# Minibinder mutations at the surface of a Legionellales response regulator

The target is a DNA-binding response regulator from a Legionellales bacterium.

Target sequence: MKKIKVILVDDHAVVRAGYKILLKDIDDIEVAAEAENGNEAIELIKNNKYDVIVTDMSLPDIGGIDLIRKIKTINSDSKILVVTMHEEVVYVEQALHSGAMGYMTKSADPQLLSKAIRQISRGKKYIDDELQQRMTYEGSRDKDSILSRLSTREFEIFCLLAEGLNTNEISKKLNISYKTSANYSTNIKSKLGATTVADVARIAIRYNIIKV

Starting binder sequence: SKELKKKFREKLHIFLKIQAEIFQLERFLRVVELERKEVMSKKKKSKKDKKKEKILEKMIENLEKIIDKLKKENEKISDVLIELEKEIEKEEQ

Backbone model:
């Protein structure tokens, strides 16, 4: 029997260990590798073939959307399952647009992990029922939103700005130059009609990017 | 054993739910801190501004306390998960 080869990408060792235990007795799934950050994951994926890449979006060294795009550049056939704390509909849509095949919240029942892996390995998208329901509702409301003006990269940086990260912190988080980070921040504020980071945060609350 | 793995899965689910709650509370805390900074940066503060600043300061304090309690609870659950992992590995030898 050929097993679905999986790489687990998450910076929390307890989470990786937990997923390995959950998957260990699954006959058709093999956890073939682990990575604790995005750069380690990229190197492993360059040098090995995995059927499914299970990745967090909140990695210490690379933005999650950027990681998805880089993985798809290395191998366009890669099946990417996002498992993350991010529940915002726009981020789900941007992840799928960037090439993710599945999106699952970490708060979901971890027993669903094997189901999601199998489903996306067969080329079928997986999205949590709760997220799917929210996407239908919010998608019909959000198509005219100012956030749709942001590129995928701009949206990622918008979220970091709304969390209070400054230009230098964003540059380190995404492994981009200070100048590039500053240019993105300026463009995002211009596109949103924001003058301050607090304006950015208020927009994030208005559009449910930050729950209150 | 099957019982140990079930116990592990249940504890892992609780751990991840608490992590998700901490994540959302920390994001909200940063938004409240940004709002306070904006009010504090005003050259002239109205009576309404001073009241808002005090409310925001209380919110920050309460959020920090809640986040700290949740983090401590998850440290305990993490310890339990580590011990359960060791027991499961021992049984599989």

All structures here are computed rather than measured, as is each verdict on whether a mutation strengthens, weakens or maintains binding.

## The middle and far end of helix 1

V31A is predicted to stabilize the complex. In helix 1 of the binder, Val31 rests against the target's Ala201, Ile205 and Ile210, whereas alanine only grazes these and Ala162. Nearby, binder Phe28 gains contact with target Ile205, and binder Glu38 forms a hydrogen bond to target Thr196. The smaller side chain may let the helix settle more closely on this hydrophobic patch. This mutant becomes the parent sequence, on which further mutations are made.

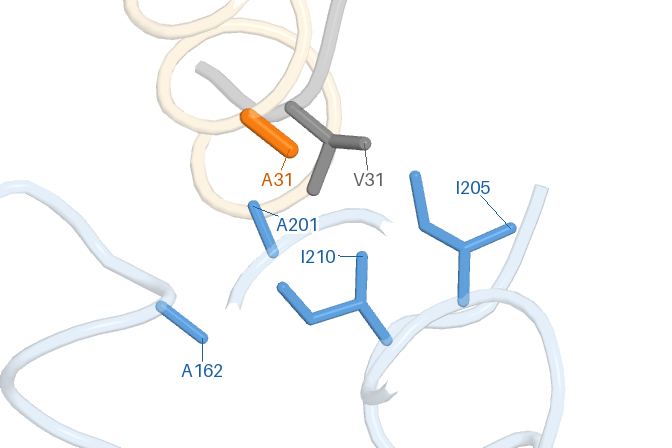
V31A beside target Ala162, Ala201, Ile205 and Ile210, with the old side chain in gray, the new one in orange and target residues in blue. Dashes in these pictures mark polar contacts in a single prediction; the discussion ignores those that don't recur across predictions.

Together, F23H and E38D are predicted to destabilize the complex greatly. In the parent sequence, Phe23 lies against target Met85 and His86, while Glu38 hydrogen-bonds to target Thr196 and forms a salt bridge with Arg202. The mutant cannot be placed reliably on the target. Histidine offers less hydrophobic surface and aspartate has a shorter reach, so either could be responsible.

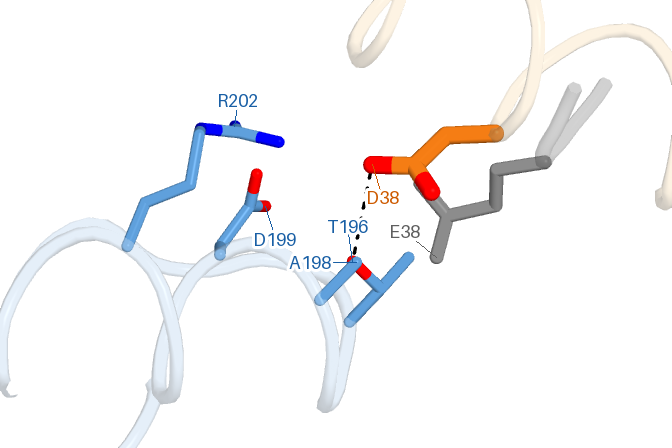
E38D with target Thr196, Ala198, Asp199 and Arg202.

## Helix 2, away from the target

E53I is predicted to destabilize the complex and is discarded. Neither glutamate nor isoleucine at this binder position keeps steady contact with the target. Elsewhere, binder Leu16 loses touch with target Val15, but the contacts offer no clear explanation.

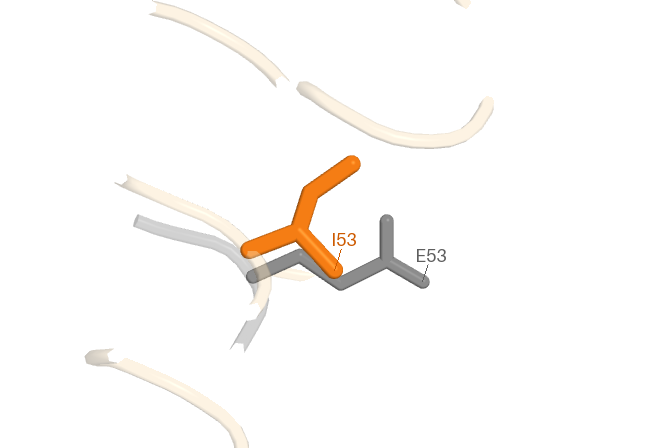
E53I, with no target residue near enough to be drawn.

## The binding face of helix 1 and its flanks

Combining F8H, A20M, F23V and F28Y brings a large predicted destabilization. The parent sequence sets Phe8 against target Gly18 and Ile21, Phe23 against Met85 and His86, and Phe28 against Ile205, Ile210 and Val212. Its Ala20 just brushes target Met85 and Ser107. No dependable binding arrangement emerges for the mutant. Lost hydrophobic surface at positions 8 and 23, or crowding at 20, are plausible causes that cannot be separated here.

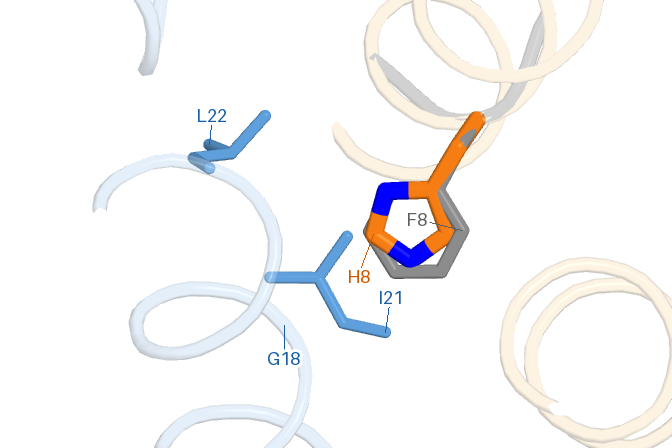
F8H, with the mutant laid onto the parent sequence's pose, near target Gly18, Ile21 and Leu22.

L12F leaves the predicted stability about the same. Binder Leu12 touches target Gly18, Leu22 and Pro110, and the larger phenylalanine also reaches Val15 and Tyr19. Losses elsewhere may offset this gain: binder Leu16 leaves target Val15, binder Leu34 leaves target Gly164, and binder Arg27 loses its salt bridge to target Glu163. The parent sequence is retained.

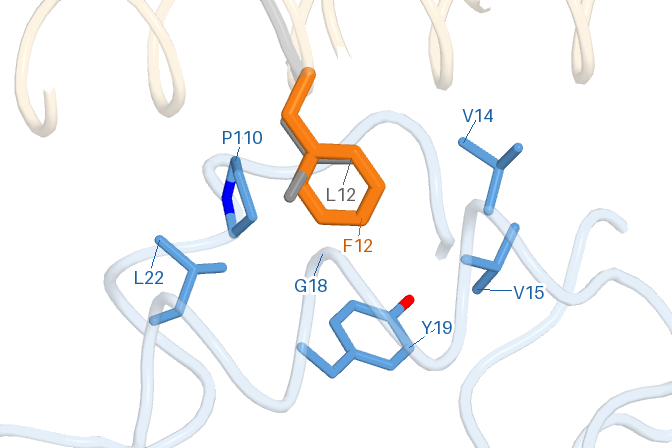
L12F among target Val14, Val15, Gly18, Tyr19, Leu22 and Pro110.

The mutant carrying R9G, L16F, E35R and E38Q is predicted to destabilize the complex severely. Beforehand, binder Arg9 pairs with target Asp109 and hydrogen-bonds to Gln111, binder Leu16 meets target Val15 and Lys106, and binder Glu35 and Glu38 pair with target Arg202. The mutant's position is too uncertain to assign contacts. Removing these acids and putting a positive charge near Arg202 probably hurts, although a helix-loosening glycine or the bulkier residue 16 could also contribute.

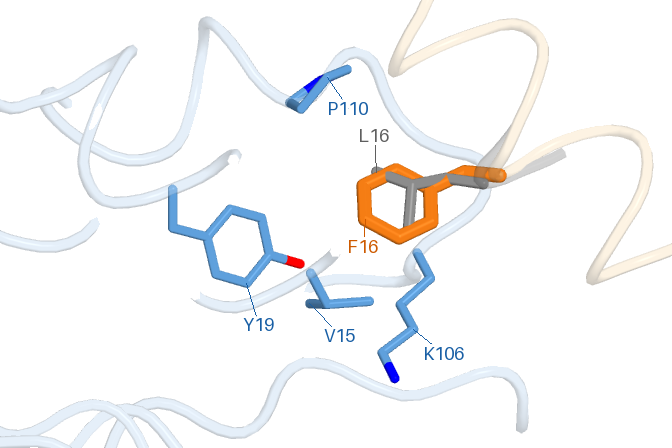
L16F with target Val15, Tyr19, Lys106 and Pro110.

H13R, A20G, Q24N and E85Q are jointly predicted to destabilize the complex. Binder Arg13 gains a salt bridge to target Asp109, but gives up histidine's hydrogen bond to the Ser107 backbone and its contact with Ala108. Binder Gly20 only skims target Met85, while binder Asn24 and Gln85 still meet target Lys211 and Ile21, respectively. Binder Arg27 also loses its pairing with target Glu163. Histidine may fit this target loop better, or glycine may weaken the helix.

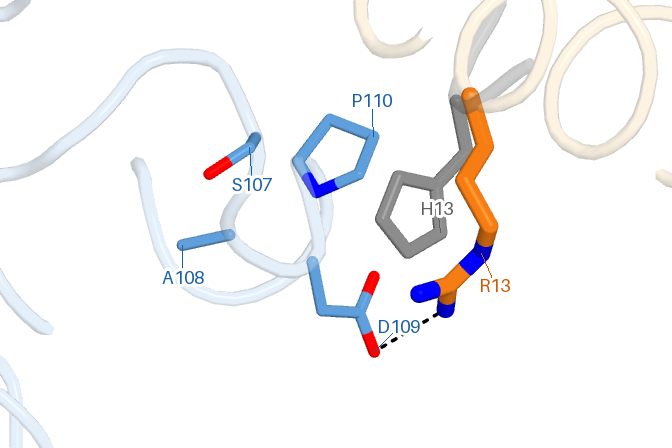
H13R beside target Ser107, Ala108, Asp109 and Pro110.

Destabilization is also predicted for K52L with L81Q, both in helix 2. Replacing binder Lys52 removes a positive charge near target Arg202, which should ease repulsion, and residue 81 only grazes target Val14 in either form. However, binder Arg9 loses its hydrogen bond to target Gln111, and binder His13 and Leu16 lose contact with target Ala108 and Val15, respectively. A polar residue at 81 might disturb how the binder's helices support each other.

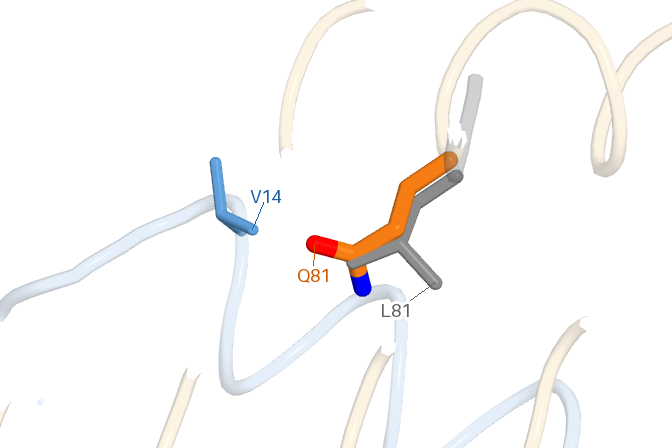
L81Q near target Val14.

## The hydrophobic patches at either end of helix 1

F15W is predicted to have little effect on the complex. Binder Phe15 contacts target Val14, and tryptophan's broader ring extends to His12 and Val15. Meanwhile, binder Leu16 parts from target Val15 and binder Phe28 from target Ile205, so the mutation seems to redistribute packing without a net benefit. The parent sequence stays as it is.

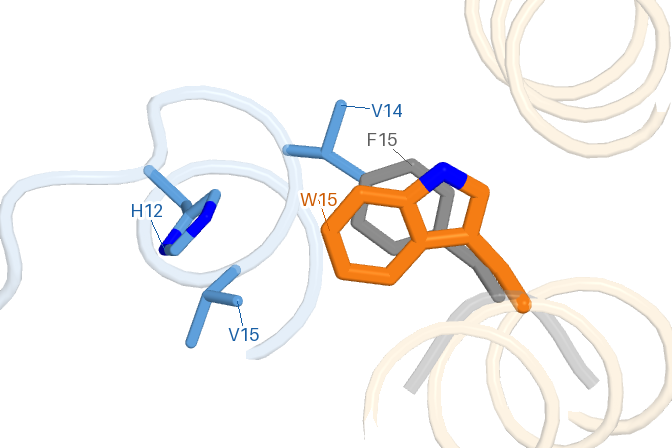
F15W against target His12, Val14 and Val15.

F8V, L12I, L34R and E85Q together are predicted to destabilize the complex sharply. In the parent sequence, Phe8, Leu12 and Glu85 cover the target surface formed by Gly18, Ile21, Leu22 and Pro110. At the other end, binder Leu34 sits against target Gly164, Val197 and Ala198. The mutant has no trustworthy docked structure. Both ends may suffer, with β-branched residues fitting poorly at one and a charge meeting nonpolar surface at the other.

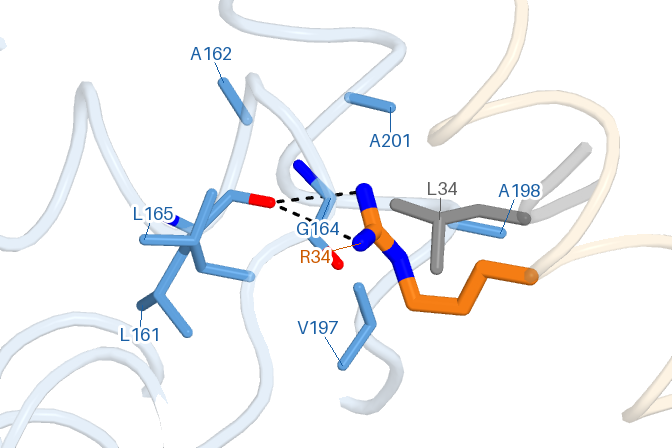
L34R with target residues including Gly164, Val197, Ala198 and Ala201.

The combination of L12F, F15W, E21K and F28Y is predicted to stabilize the complex. Binder Phe12 keeps leucine's contacts and adds target Val14, Val15 and Tyr19, while binder Trp15 covers target Val15 as well as Val14. Binder Leu16 trades target Val15 for Pro110. Binder Tyr28 retains phenylalanine's contacts with target Ile205, Ile210 and Val212, and binder residue 21 has no lasting target contact before or after.

Since L12F and F15W are each neutral alone, the gain may come from their rings working together, from E21K or F28Y, or from a mixture. All four mutations enter the parent sequence.

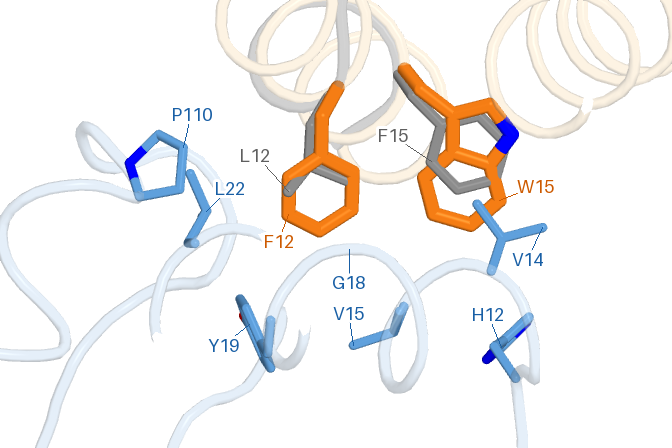
L12F and F15W with target His12, Val14, Val15, Gly18, Tyr19, Leu22 and Pro110.

Strong destabilization is predicted when K5M, F12R, A20M and L34K are introduced together. These mutations remove binder Lys5, which pairs with target Asp25, and enlarge binder Ala20 beside target Met85 and Ser107. They also put positive charges where binder Phe12 fills the patch around target Leu22 and binder Leu34 meets target Gly164 and Val197. The mutant's contacts cannot be modelled with confidence, but the cost of burying charges against nonpolar surfaces is a likely factor.

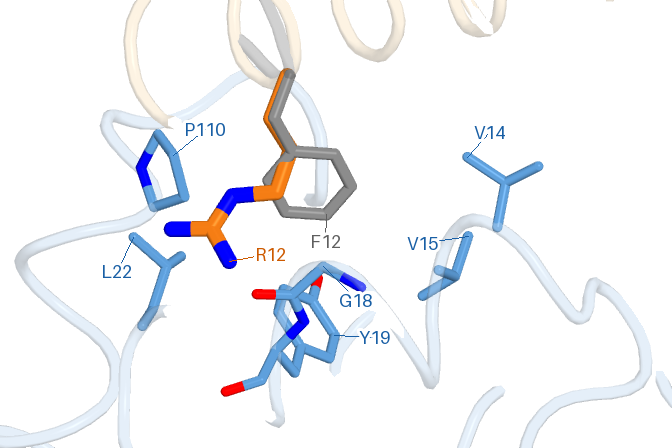
F12R, with the mutant overlaid on the parent sequence's pose, among target Val14, Val15, Gly18, Tyr19, Leu22 and Pro110.

With L34Y, the complex is predicted to be about as stable as before. Binder Tyr34 keeps leucine's contact with target Val197 but loses Gly164. The site appears to tolerate a large, uncharged ring without profiting from it, and the mutation is not kept.

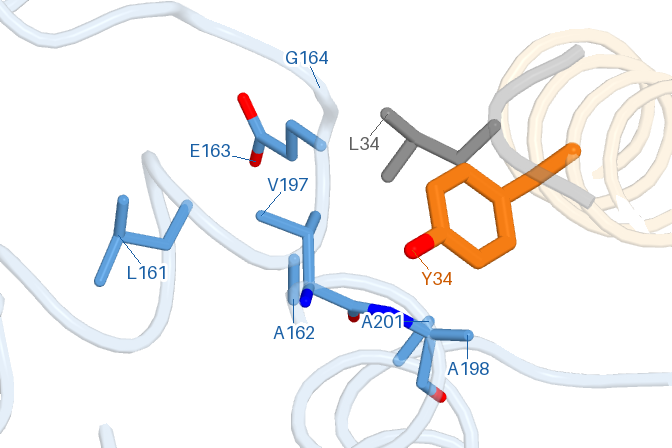
L34Y near target residues including Gly164, Val197, Ala198 and Ala201.

## The central loops and neighbouring helices of the target

A20N, R27M, E38I and E89Q are predicted to destabilize the complex as a set. Binder Asn20 engages target Met85 more fully than alanine does and hydrogen-bonds to Glu87. Binder Met27 touches target Ile210, but lacks arginine's salt bridges to Glu88 and Glu163 and its hydrogen bond to the Ile209 backbone. Binder Ile38 retains target Ala198 while losing the polar links to Thr196 and Arg202, and residue 89 remains at the fringe of target Lys24. The lost polar interactions probably outweigh the gain at position 20.

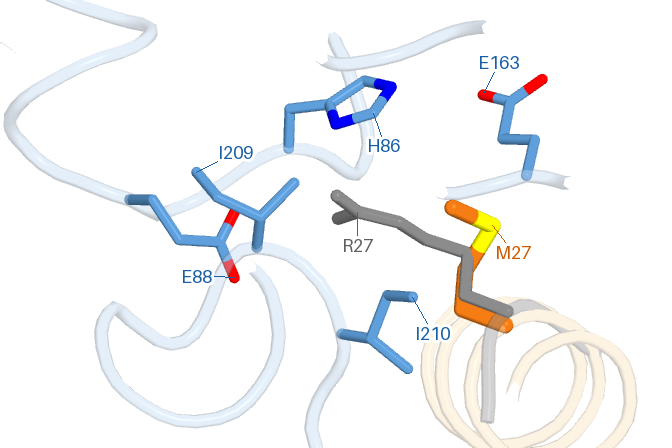
R27M with target His86, Glu88, Glu163, Ile209 and Ile210.

Pairing F8Y with L34I is predicted to stabilize the complex. Binder Tyr8 lies on target Gly18 and Ile21 just as phenylalanine does. Binder Ile34 keeps target Gly164 and Val197 and adds Ala198 and Ala201, while binder Arg30 gains a salt bridge to target Glu163. The contacts suggest that isoleucine's shape suits this nonpolar patch, but neither mutation is tested alone. Both are carried into the parent sequence.

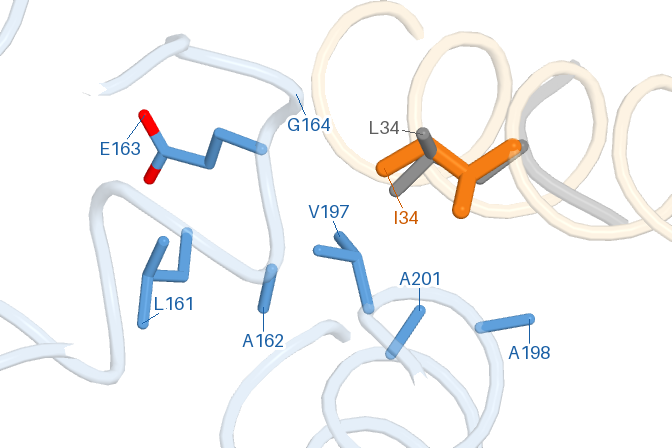
L34I beside target residues including Glu163, Gly164, Val197, Ala198 and Ala201.

The mutant with F23Q, A31I, E38V and I88Y is predicted to destabilize the complex. Binder Gln23 holds on to target Met85 but loses His86, and binder Val38 keeps none of glutamate's steady contacts. Binder Ile31 touches target Ala201 in addition to Ile205. Binder residue 88, previously just brushing target Ile21, now hydrogen-bonds to Asp25. Elsewhere, binder Arg27 loses its salt bridges to target Glu88 and Glu163, and binder Tyr28 leaves target Ile210. Extra bulk at 31 may push the helix outward, consistent with V31A, though the losses at 23 and 38 could matter as much.

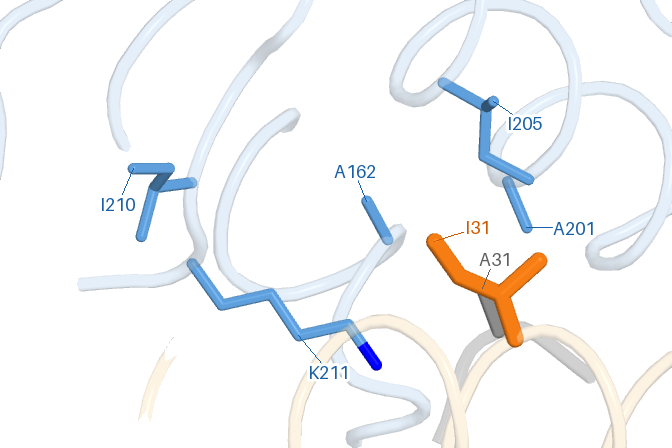
A31I with target Ala162, Ala201, Ile205, Ile210 and Lys211.

A20V with R30K is predicted to preserve the stability of the complex. Where alanine makes only glancing contact, binder Val20 nestles against target Met85, Lys106 and Ser107, and binder His13 gains a hydrogen bond to the backbone of target Ala108. Binder Lys30 still touches target Glu163, but without arginine's salt bridge or backbone hydrogen bond. Gains and losses may cancel, and neither mutation is adopted.

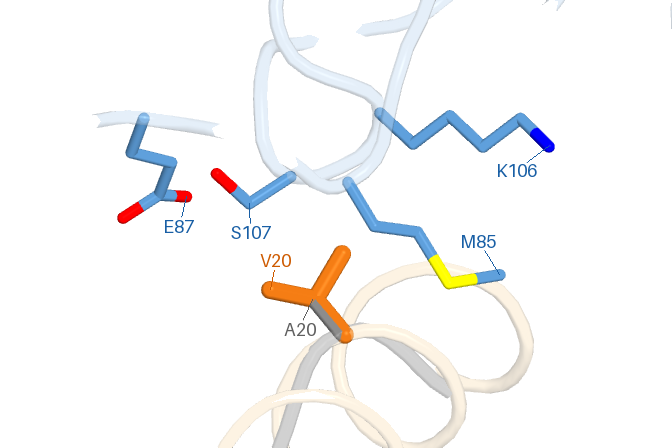
A20V near target Met85, Glu87, Lys106 and Ser107.

Predicted stability is essentially unchanged by Q24H. Binder Gln24 only skims target Lys211, whereas histidine rests against both Lys211 and Glu87. Extra contact with these flexible, charged side chains seems to be worth little, and the parent sequence keeps glutamine.

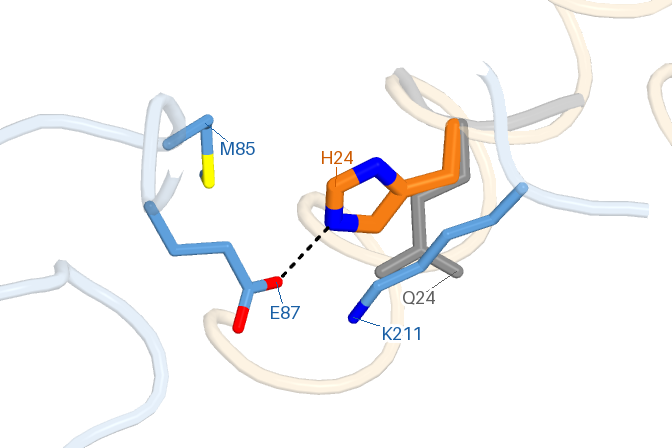
Q24H with target Met85, Glu87 and Lys211.

## The whole interface

The best design carries F8Y, L12F, F15W, E21K, F28Y, V31A and L34I. Its complex is predicted to be far more stable than that of the starting binder, and its interface is modelled with confidence.

Final binder sequence: SKELKKKYREKFHIWLKIQAKIFQLERYLRAVEIERKEVMSKKKKSKKDKKKEKILEKMIENLEKIIDKLKKENEKISDVLIELEKEIEKEEQ

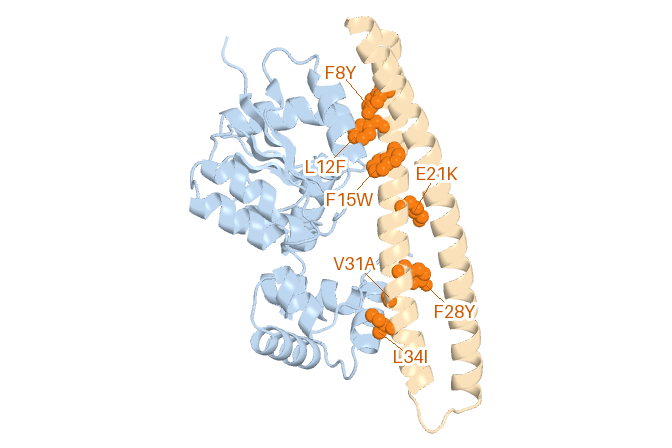
The whole final complex, with the target in pale blue, the binder in pale orange and side chains that differ from the start as orange spheres.

The predictions favor a long binder helix with hydrophobic anchors near both ends. At one end, aromatic residues at binder positions 8, 12 and 15 cover the target helix from Val14 to Leu22 and the adjacent Pro110, although enlarging 12 or 15 alone brings no predicted gain. At the other, the target surface around Val197, Ala201, Ile205 and Ile210 is best matched by an aromatic residue at 28, a small alanine at 31 and an uncharged, hydrophobic residue such as isoleucine at 34. Only the benefit of Ala31 is shown in isolation.

Around these anchors, the favored binder keeps His13 on the target's Ser107 loop and Phe23 on target Met85 and His86. It also matches the target's charges, with binder Arg27 and Arg30 facing the acidic region of target Glu88 and Glu163, and binder Glu35 and Glu38 facing target Arg202.

The predictions argue against positive charges at binder positions 12 and 34, bulk at 31, smaller or more polar replacements for Phe23, histidine or valine at 8, glycine within helix 1, and the loss of Arg27 or Glu38. Most of these cautions come from mutants with several mutations, so the share of each is uncertain. Added contacts alone are a poor guide, because a local gain often comes with a loss elsewhere along the helix.